User: The target is an MmcQ/YjbR family DNA-binding protein from Cellulosilyticum. Its site mixes exposed aromatic rings with lysines and a few acids. How can a helical minibinder cover the rings while satisfying the charges?

Target sequence: MIPREAIKEFCLTLPGAYLDYPFDEEWQALRIRENHKSFAFIFKHQGKLYVNVKCEPLKAQFLREMYLQIIPGYHMNKKHWNSIVVDEDLSEGLLWQLIKESHELVYPKKKVKKNE

Starting binder: QPYTLEEAREEYEEYREDLLARIAVARAENDPRELRILRGMYAEAGEYYEELFEELAEEEAAQ

Folding the sequences together gives this model.
Amino acid sequence: MIPREAIKEFCLTLPGAYLDYPFDEEWQALRIRENHKSFAFIFKHQGKLYVNVKCEPLKAQFLREMYLQIIPGYHMNKKHWNSIVVDEDLSEGLLWQLIKESHELVYPKKKVKKNE
Amino acid sequence: QPYTLEEAREEYEEYREDLLARIAVARAENDPRELRILRGMYAEAGEYYEELFEELAEEEAAQ
């Protein structure tokens, strides 16, 4: 089983990542300094460890059909977010991939100044 | 794929209503921790989508 600390440390290696506790002392929000938006949440619910990640909508639906560990994002906009149950069968590589993809989706895009 | 201001508004409205329904359940079940999380999510959704609306409006005005 992938430990919570390993997941947190992996998230913190991503560009601009910082840890926040916006709701309580248990829900960890992984945010980006550049825009303060969350790309992952790490929390426990009913004795299980979860990671919420943002995902492209069609891929999010596909992943839910393919993996028992992947369900609609708990308390999130379910069109764009999945929850990943961190159990003994979860692929470590899949988890890292999905976190990185969420970070890429949330990371601010280069802006062209409005003046033309 | 371009993501329009109208689409973002519809998604926010759906998500906002889902959160309000979940808040009502948490209140009925006397679950104060869940209620605090849901109210936090409600506030974050409002902030997130307000910023997104501004960005999309700027993009559409530049076209």
């Amino acid at each position: 089983m992938i430990p919570r600390e390993a997941i947190k440390e992996f998230c913190l290696t991503l560009p601009g990542a910082y840890l926040d506790y916006p709701f309580d002392e248990e829900w960890q929000a992984l945010r980006i300094r550049e825009n303060h938006k969350s790309f992952a949440f790490i929390f426990k619910h009913q004795g299980k460890l979860y990671v919420n990640v943002k995902c492209e909508p069609l891929k999010a639906q596909f992943l839910r059909e393919m993996y028992l560990q992947i369900i609609p994002g708990y308390h999130m906009n379910k069109k764009h977010w999945n929850s990943i149950v961190v159990d003994e069968d979860l692929s470590e590589g899949l988890l890292w991939q999905l976190i990185k993809e969420s970070h890429e989706l949330v990371y601010p895009k280069k802006k062209v100044k409005k003046n033309e | 794929q371009p993501y329009t201001l109208e689409e973002a508004r519809e998604e926010y409205e759906e998500y906002r209503e889902d959160l309000l329904a979940r808040i009502a359940v948490a209140r009925a079940e006397n679950d104060p921790r869940e209620l605090r999380i849901l109210r936090g999510m409600y506030a974050e959704a409002g902030e997130y989508y307000e910023e997104l609306f501004e960005e999309l409006a700027e993009e559409e005005a530049a076209q």

Model: Nonpolar side chains can shield rings from water, while buried charges need partners. All structures and outcomes here come from prediction, with nothing measured in a lab. Edits are always in the binder, and each mutant is compared with the parent sequence, the best design so far.

User: Take R33M, E34L and G40K, all in helix 2. R33 forms salt bridges with target D24 and E26, E34 hydrogen-bonds to Y74 and H75, and G40 grazes F23.

Model: Computed binding goes down sharply, and no reliable complex emerges. Losing the polar pairings or crowding F23 with lysine could each be responsible.

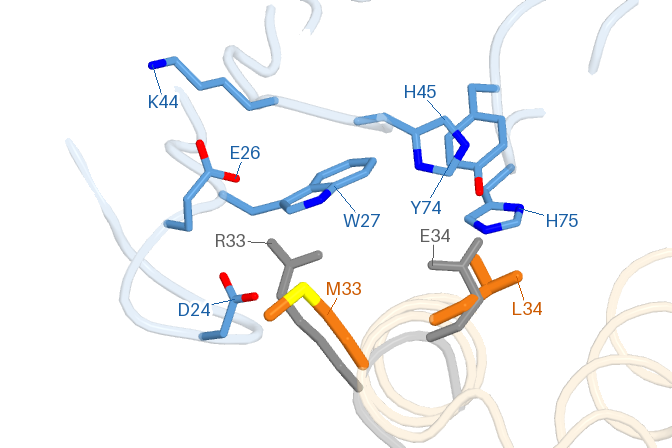
R33M and E34L, overlaid on the parent's pose near target D24, E26, Y74 and H75, with old side chains gray, new ones orange and target residues blue. In every panel, a dashed line is a polar contact in that particular model; a bond that most other predictions lack is treated as absent in the text.

User: What about E11D, R36K and E58T? E11, in helix 1, pairs with target K79 and H80. R36 lies against F23 and bonds to its backbone, while E58 has no steady partner.

Model: The mutant ranks about level, so the parent stays. D11 keeps the salt bridge and hydrogen bond, K36 only brushes F23, and binder Y3 settles against H80. Small gains and losses may cancel.

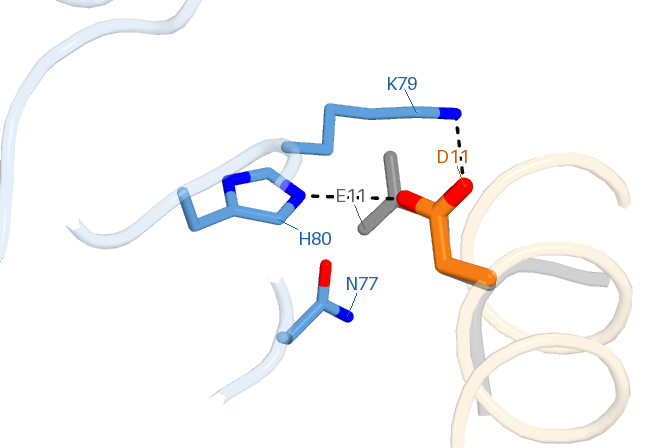
E11D beside target N77, K79 and H80.

User: And I37F alone? I37, in helix 2, rests on target F23 and W27.

Model: It is a far poorer predicted binder, with no dependable placement. The space beside those rings probably suits a compact, branched side chain better than another ring.

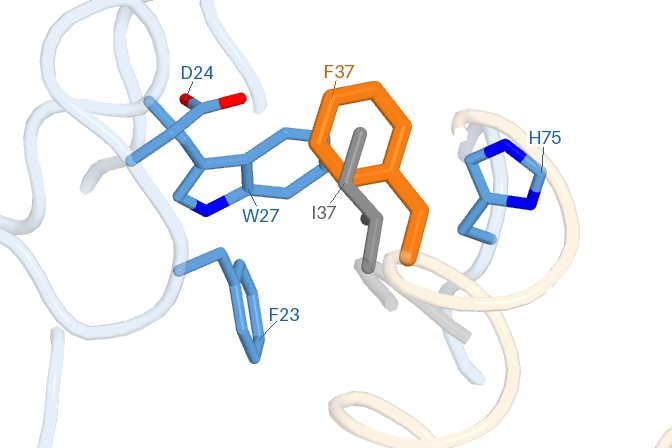
I37F near target F23 and W27.

User: Next are E34D, M41L, E44L and Y48E. E34 bonds to target Y74 and H75, and M41 contacts F23, W27, F41 and M76. E44 meets F23 and R31, and Y48 meets K37 and K54.

Model: This mutant scores above the parent and replaces it. D34 holds H75, L41 sits against F23, H75 and M76, and binder R22 gains a hydrogen bond to H75. L44 and E48 touch the target only lightly. Leucine may suit the aromatic patch better than a charge at 44, but no edit can be credited alone.

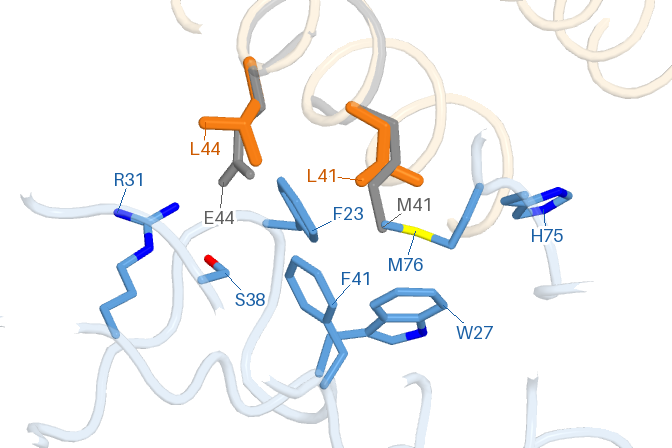
M41L and E44L among target F23, R31, F41, H75 and M76.

User: How do D18N, I37M and E48A fare? D18 now skims target K78, I37 covers F23 and W27, and E48 skims K37 and S38.

Model: They rank much worse, and the complex cannot be placed with confidence. I37M is a suspect, given the phenylalanine result, although removing acids near lysines could also matter.

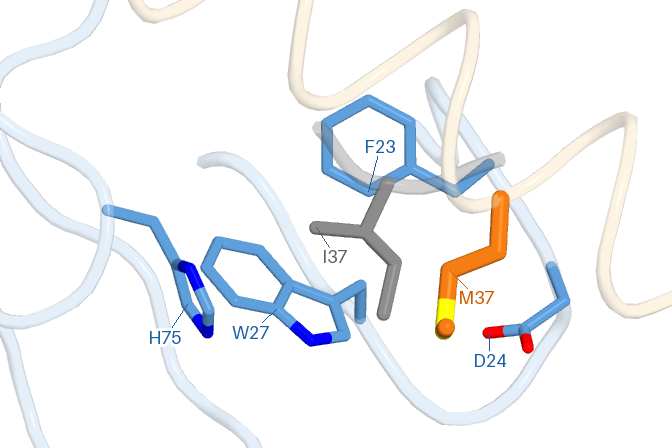
I37M beside target F23 and W27.

User: Consider R33K, R36Q, L41M and E48W. R33 pairs with target D24 and E26, R36 leans on F23, L41 contacts F23, H75 and M76, and E48 is near K37 and S38.

Model: Computed binding falls steeply, leaving no trustworthy structure. The starting design accommodates M41, so suspicion leans toward the lost arginines or the bulky tryptophan.

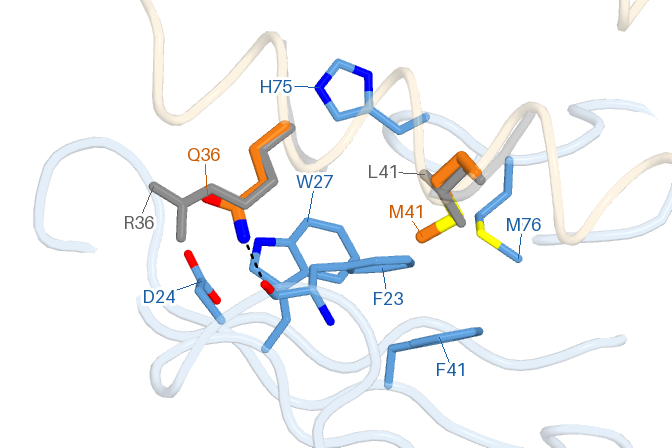
L41M and R36Q near target F23, H75 and M76.

User: What of E11Q, D18E, L41I and E51Q? E11 holds target K79 and H80, and L41 lies on F23, H75 and M76. D18 brushes K78, and E51 brushes K37.

Model: The mutant scores far below the parent. Q11 keeps the H80 hydrogen bond but loses the K79 salt bridge, which binder E14 takes up. I41 trades M76 for W27, and E18 has no steady contact. The lost charge at 11 or the altered shape at 41 may be costly.

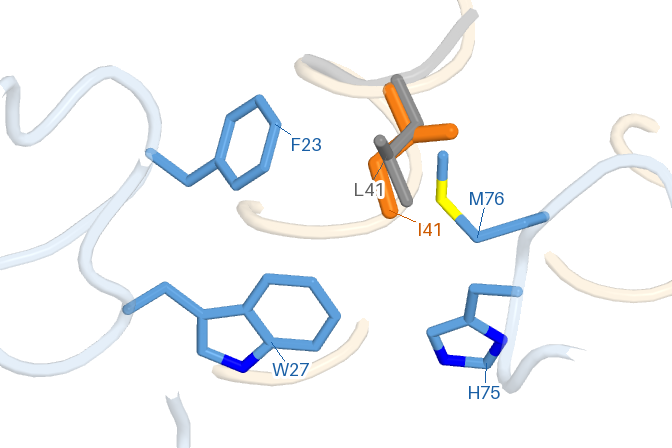
L41I among target F23, W27, H75 and M76.

User: And E51K alone, where the helix 2 glutamate lightly touches target K37?

Model: It ranks worse. K51 merely grazes N35, and repulsion from K37 is a plausible cause.

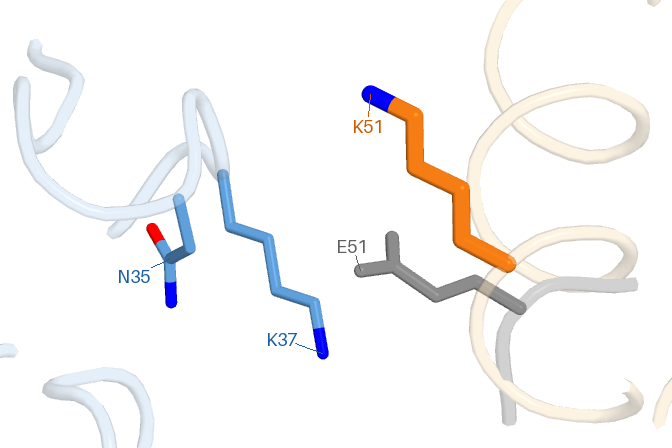
E51K near target N35 and K37.

User: Now E11M, G40Y and E48Y. E11 pairs with target K79 and H80, G40 is just within reach of F23, and E48 skims K37 and S38.

Model: This is a much poorer predicted binder, with no credible docking. Methionine cannot form a salt bridge, and tyrosine may not fit where glycine sits. Y48 is tolerated in the starting design, so it is less suspect.

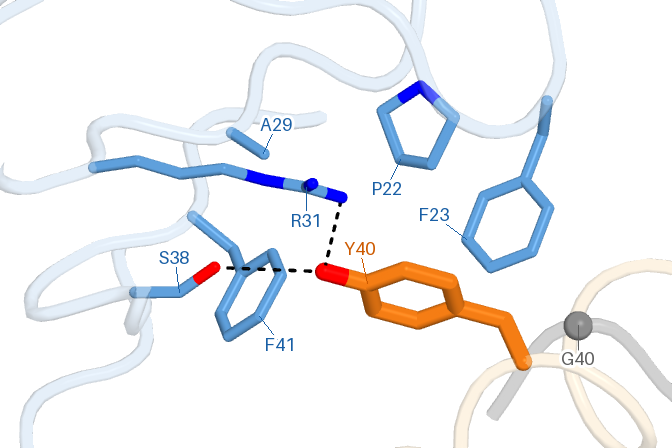
G40Y near target P22, F23 and F41.

User: Take E11D, R22E and L52T. E11 holds target K79 and H80, R22 bonds to H75 but lies near positive K78, and L52 has no steady partner.

Model: Computed binding goes up, making this the parent sequence. D11 and E22 retain the polar bonds, T52 adds a hydrogen bond to K37, and L44 settles onto F23 and F41. Since E11D appeared in an earlier tie, relief of repulsion at 22 or the new bond at 52 seems the likelier cause.

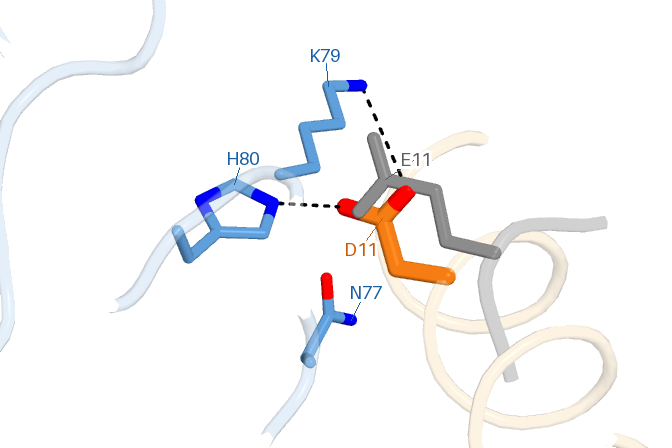
E11D with target N77, K79 and H80.

User: What about D11E, Y15V, L44M and T52A? D11 pairs with target K79 and H80. Y15, in helix 1, bonds to the H75 backbone and covers M76 and N77. L44 rests on F23 and F41, and T52 bonds to K37.

Model: The mutant ranks far worse. M44 keeps its partners, but E11 misses the salt bridge, V15 reaches only N77, and A52 touches nothing steadily. Binder E48 also lets go of K37 and S38. Shortening 15 and 52 probably loosens both flanks of the interface.

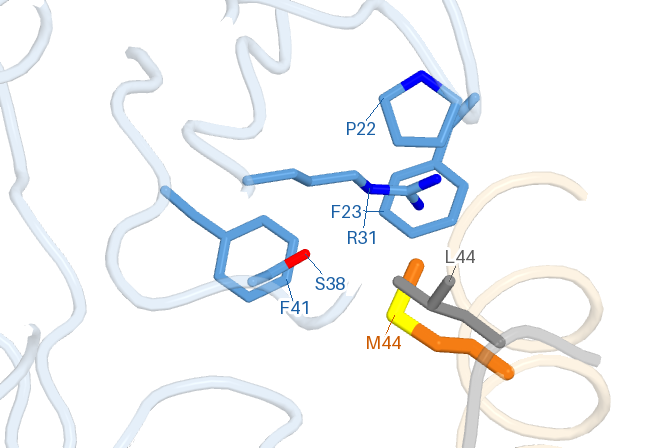
L44M beside target F23 and F41.

User: And D11E with E47L, E55M and E59Q? D11 holds target K79 and H80, E47 grazes R31, E55 pairs with K37, and E59 brushes K109 and K111.

Model: Computed binding drops a long way. E11 keeps the pairings, but L47, M55 and Q59 make no steady contact. Stripping acids from helix 2 likely weakens its attraction to this basic surface, even though E51 picks up K37.

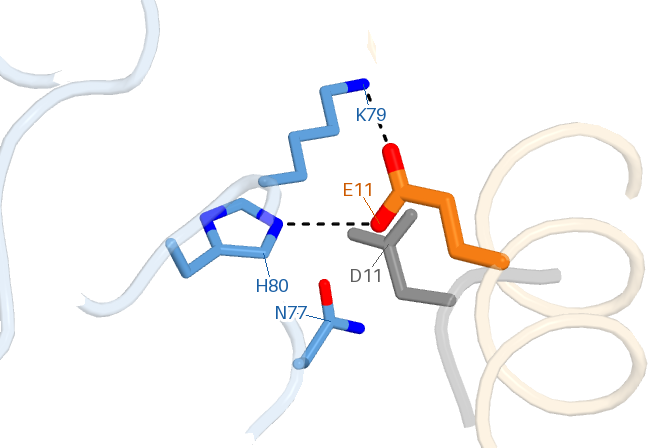
D11E beside target N77, K79 and H80.

User: What does E51V do alone? E51 now lies against target N35 and K37.

Model: It gives a better predicted binder and is carried forward. V51 rests against K37, and binder E48 gains a salt bridge to R31. Valine may fit the lysine's hydrocarbon stem while neighboring acids satisfy its charge.

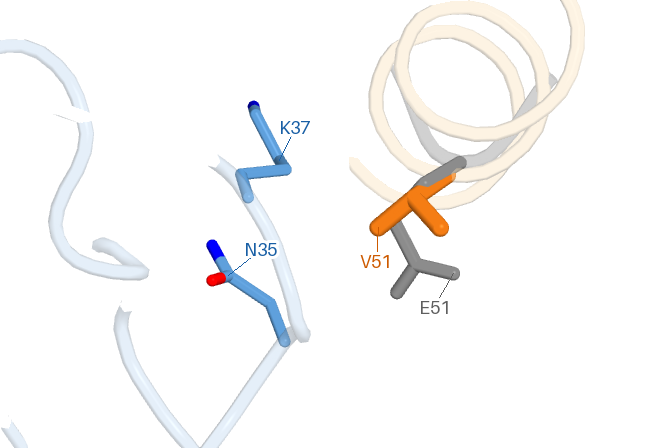
E51V next to target N35 and K37.

User: Then V51F, replacing that valine against target K37?

Model: It scores below the parent. F51 spreads over N35, H36 and K37, but binder E55 loses its hydrogen bond to N35. The ring may displace a useful interaction despite touching more.

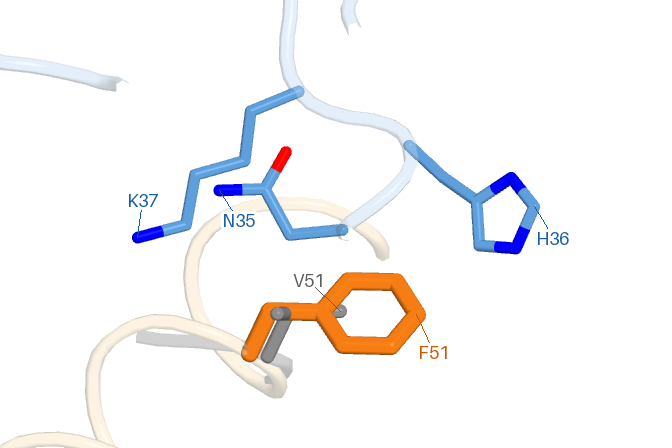
V51F against target N35, H36 and K37.

User: Consider Y15W, E47A and E59A. Y15 bonds to the target's H75 backbone and covers M76 and N77. E47 has no steady partner, and E59 pairs with K109.

Model: Computed binding is essentially unchanged, and the parent stays. W15 reproduces tyrosine's contacts, suggesting that either hydrogen-bonding aromatic can serve. The K109 salt bridge vanishes, so it appears dispensable here.

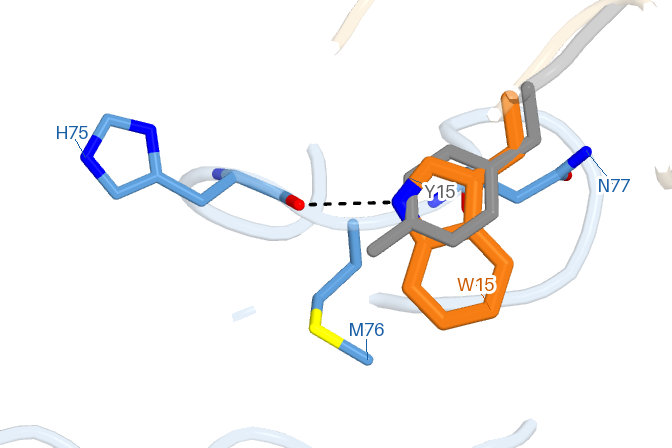
Y15W beside target H75, M76 and N77.

User: And E17Q, N30G and A57E, in helix 1, the loop and helix 2? None of the old residues steadily touches the target.

Model: The mutant ranks about the same and is not adopted. The new residues also stay clear of the target, which probably explains the tie.

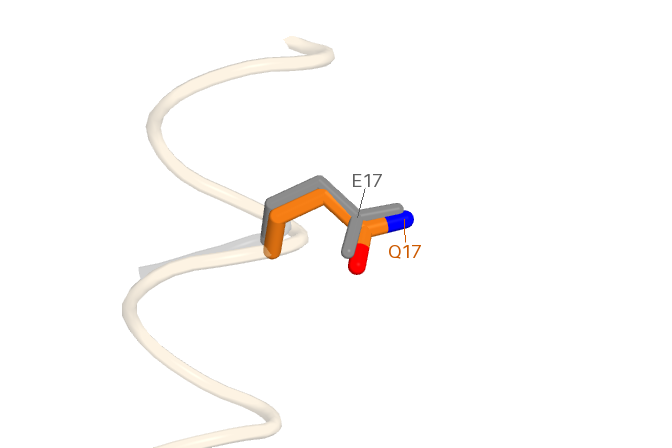
E17Q, with no target residue close enough to draw.

User: What about Y3L, Y15N, L38H and L44Y? Y3 rests on target H80, Y15 spans H75 to N77, L38 lies on H75, and L44 covers F23 and F41.

Model: It is a far poorer predicted binder. L3 loses H80, and N15 keeps only N77. H38 bonds to H75, while Y44 leaves F23 and bonds to D20. The D11 salt bridge to K79 and the R33 bridge to E26 also break. Losing the ring at 15 may matter, as with valine, but the edits are entangled.

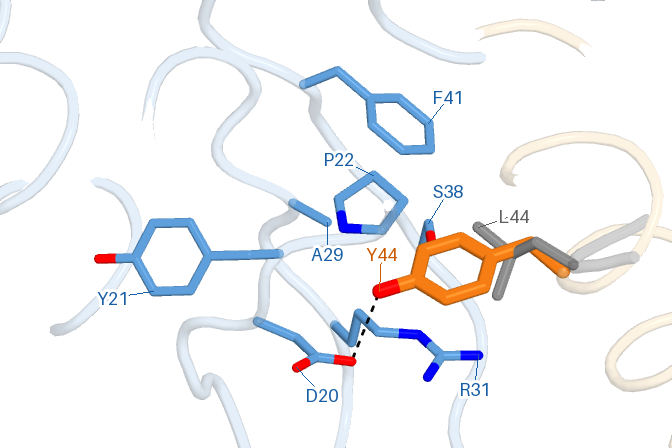
L44Y among target D20, P22, A29, R31 and F41.

User: Take D11T, L38E and E55M. D11 engages target N77, K79 and H80, L38 sits on H75, and E55 bonds to N35 and K37.

Model: Computed binding goes down heavily, with no reliable arrangement of the partners. Removing lysine-facing acids or forcing a charge into the nonpolar position 38 could explain it.

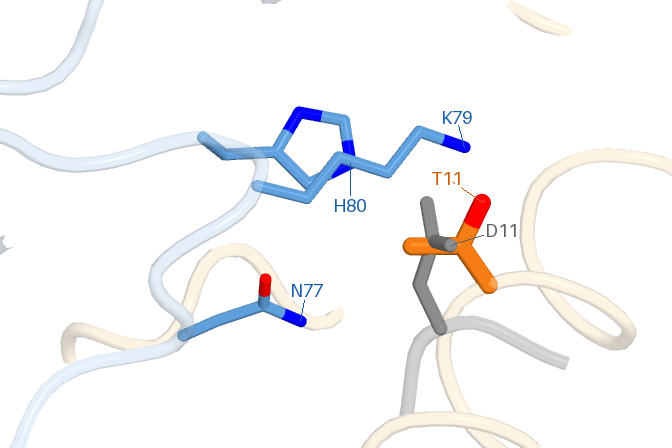
D11T, overlaid on the parent's pose near target N77, K79 and H80.

User: Which design ranks best overall, and what does this target want?

Model: The best carries E11D, R22E, E34D, M41L, E44L, Y48E, E51V and L52T. It ranks far better than the start, with a confidently predicted interface.

Final binder: QPYTLEEAREDYEEYREDLLAEIAVARAENDPRDLRILRGLYALAGEEYEVTFEELAEEEAAQ

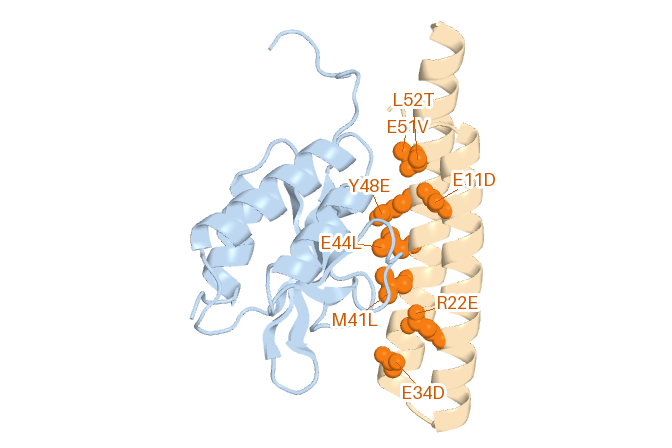
The final complex, with the target pale blue, the binder pale orange and side chains that differ from the start as orange spheres.

The predictions favor an aliphatic center, with binder I37, L38, L41 and L44 covering target F23, W27, F41 and H75. Position 15 appears to need a hydrogen-bonding aromatic along H75 to N77, and position 51 suits a small nonpolar residue against K37.

Around that center, they favor complementary polar groups: an acid at 11 for K79 and H80, E22 and D34 for H75, R33 for D24 and E26, and E48, T52 and E55 for the R31, K37 and S38 region. Most of these preferences are inferred from combined edits.

The clearest things to avoid are phenylalanine at 37 and lysine or phenylalanine at 51. Less certainly, the predictions argue against bulk at 40, a small residue at 15, and removing the acids at 11 or 55.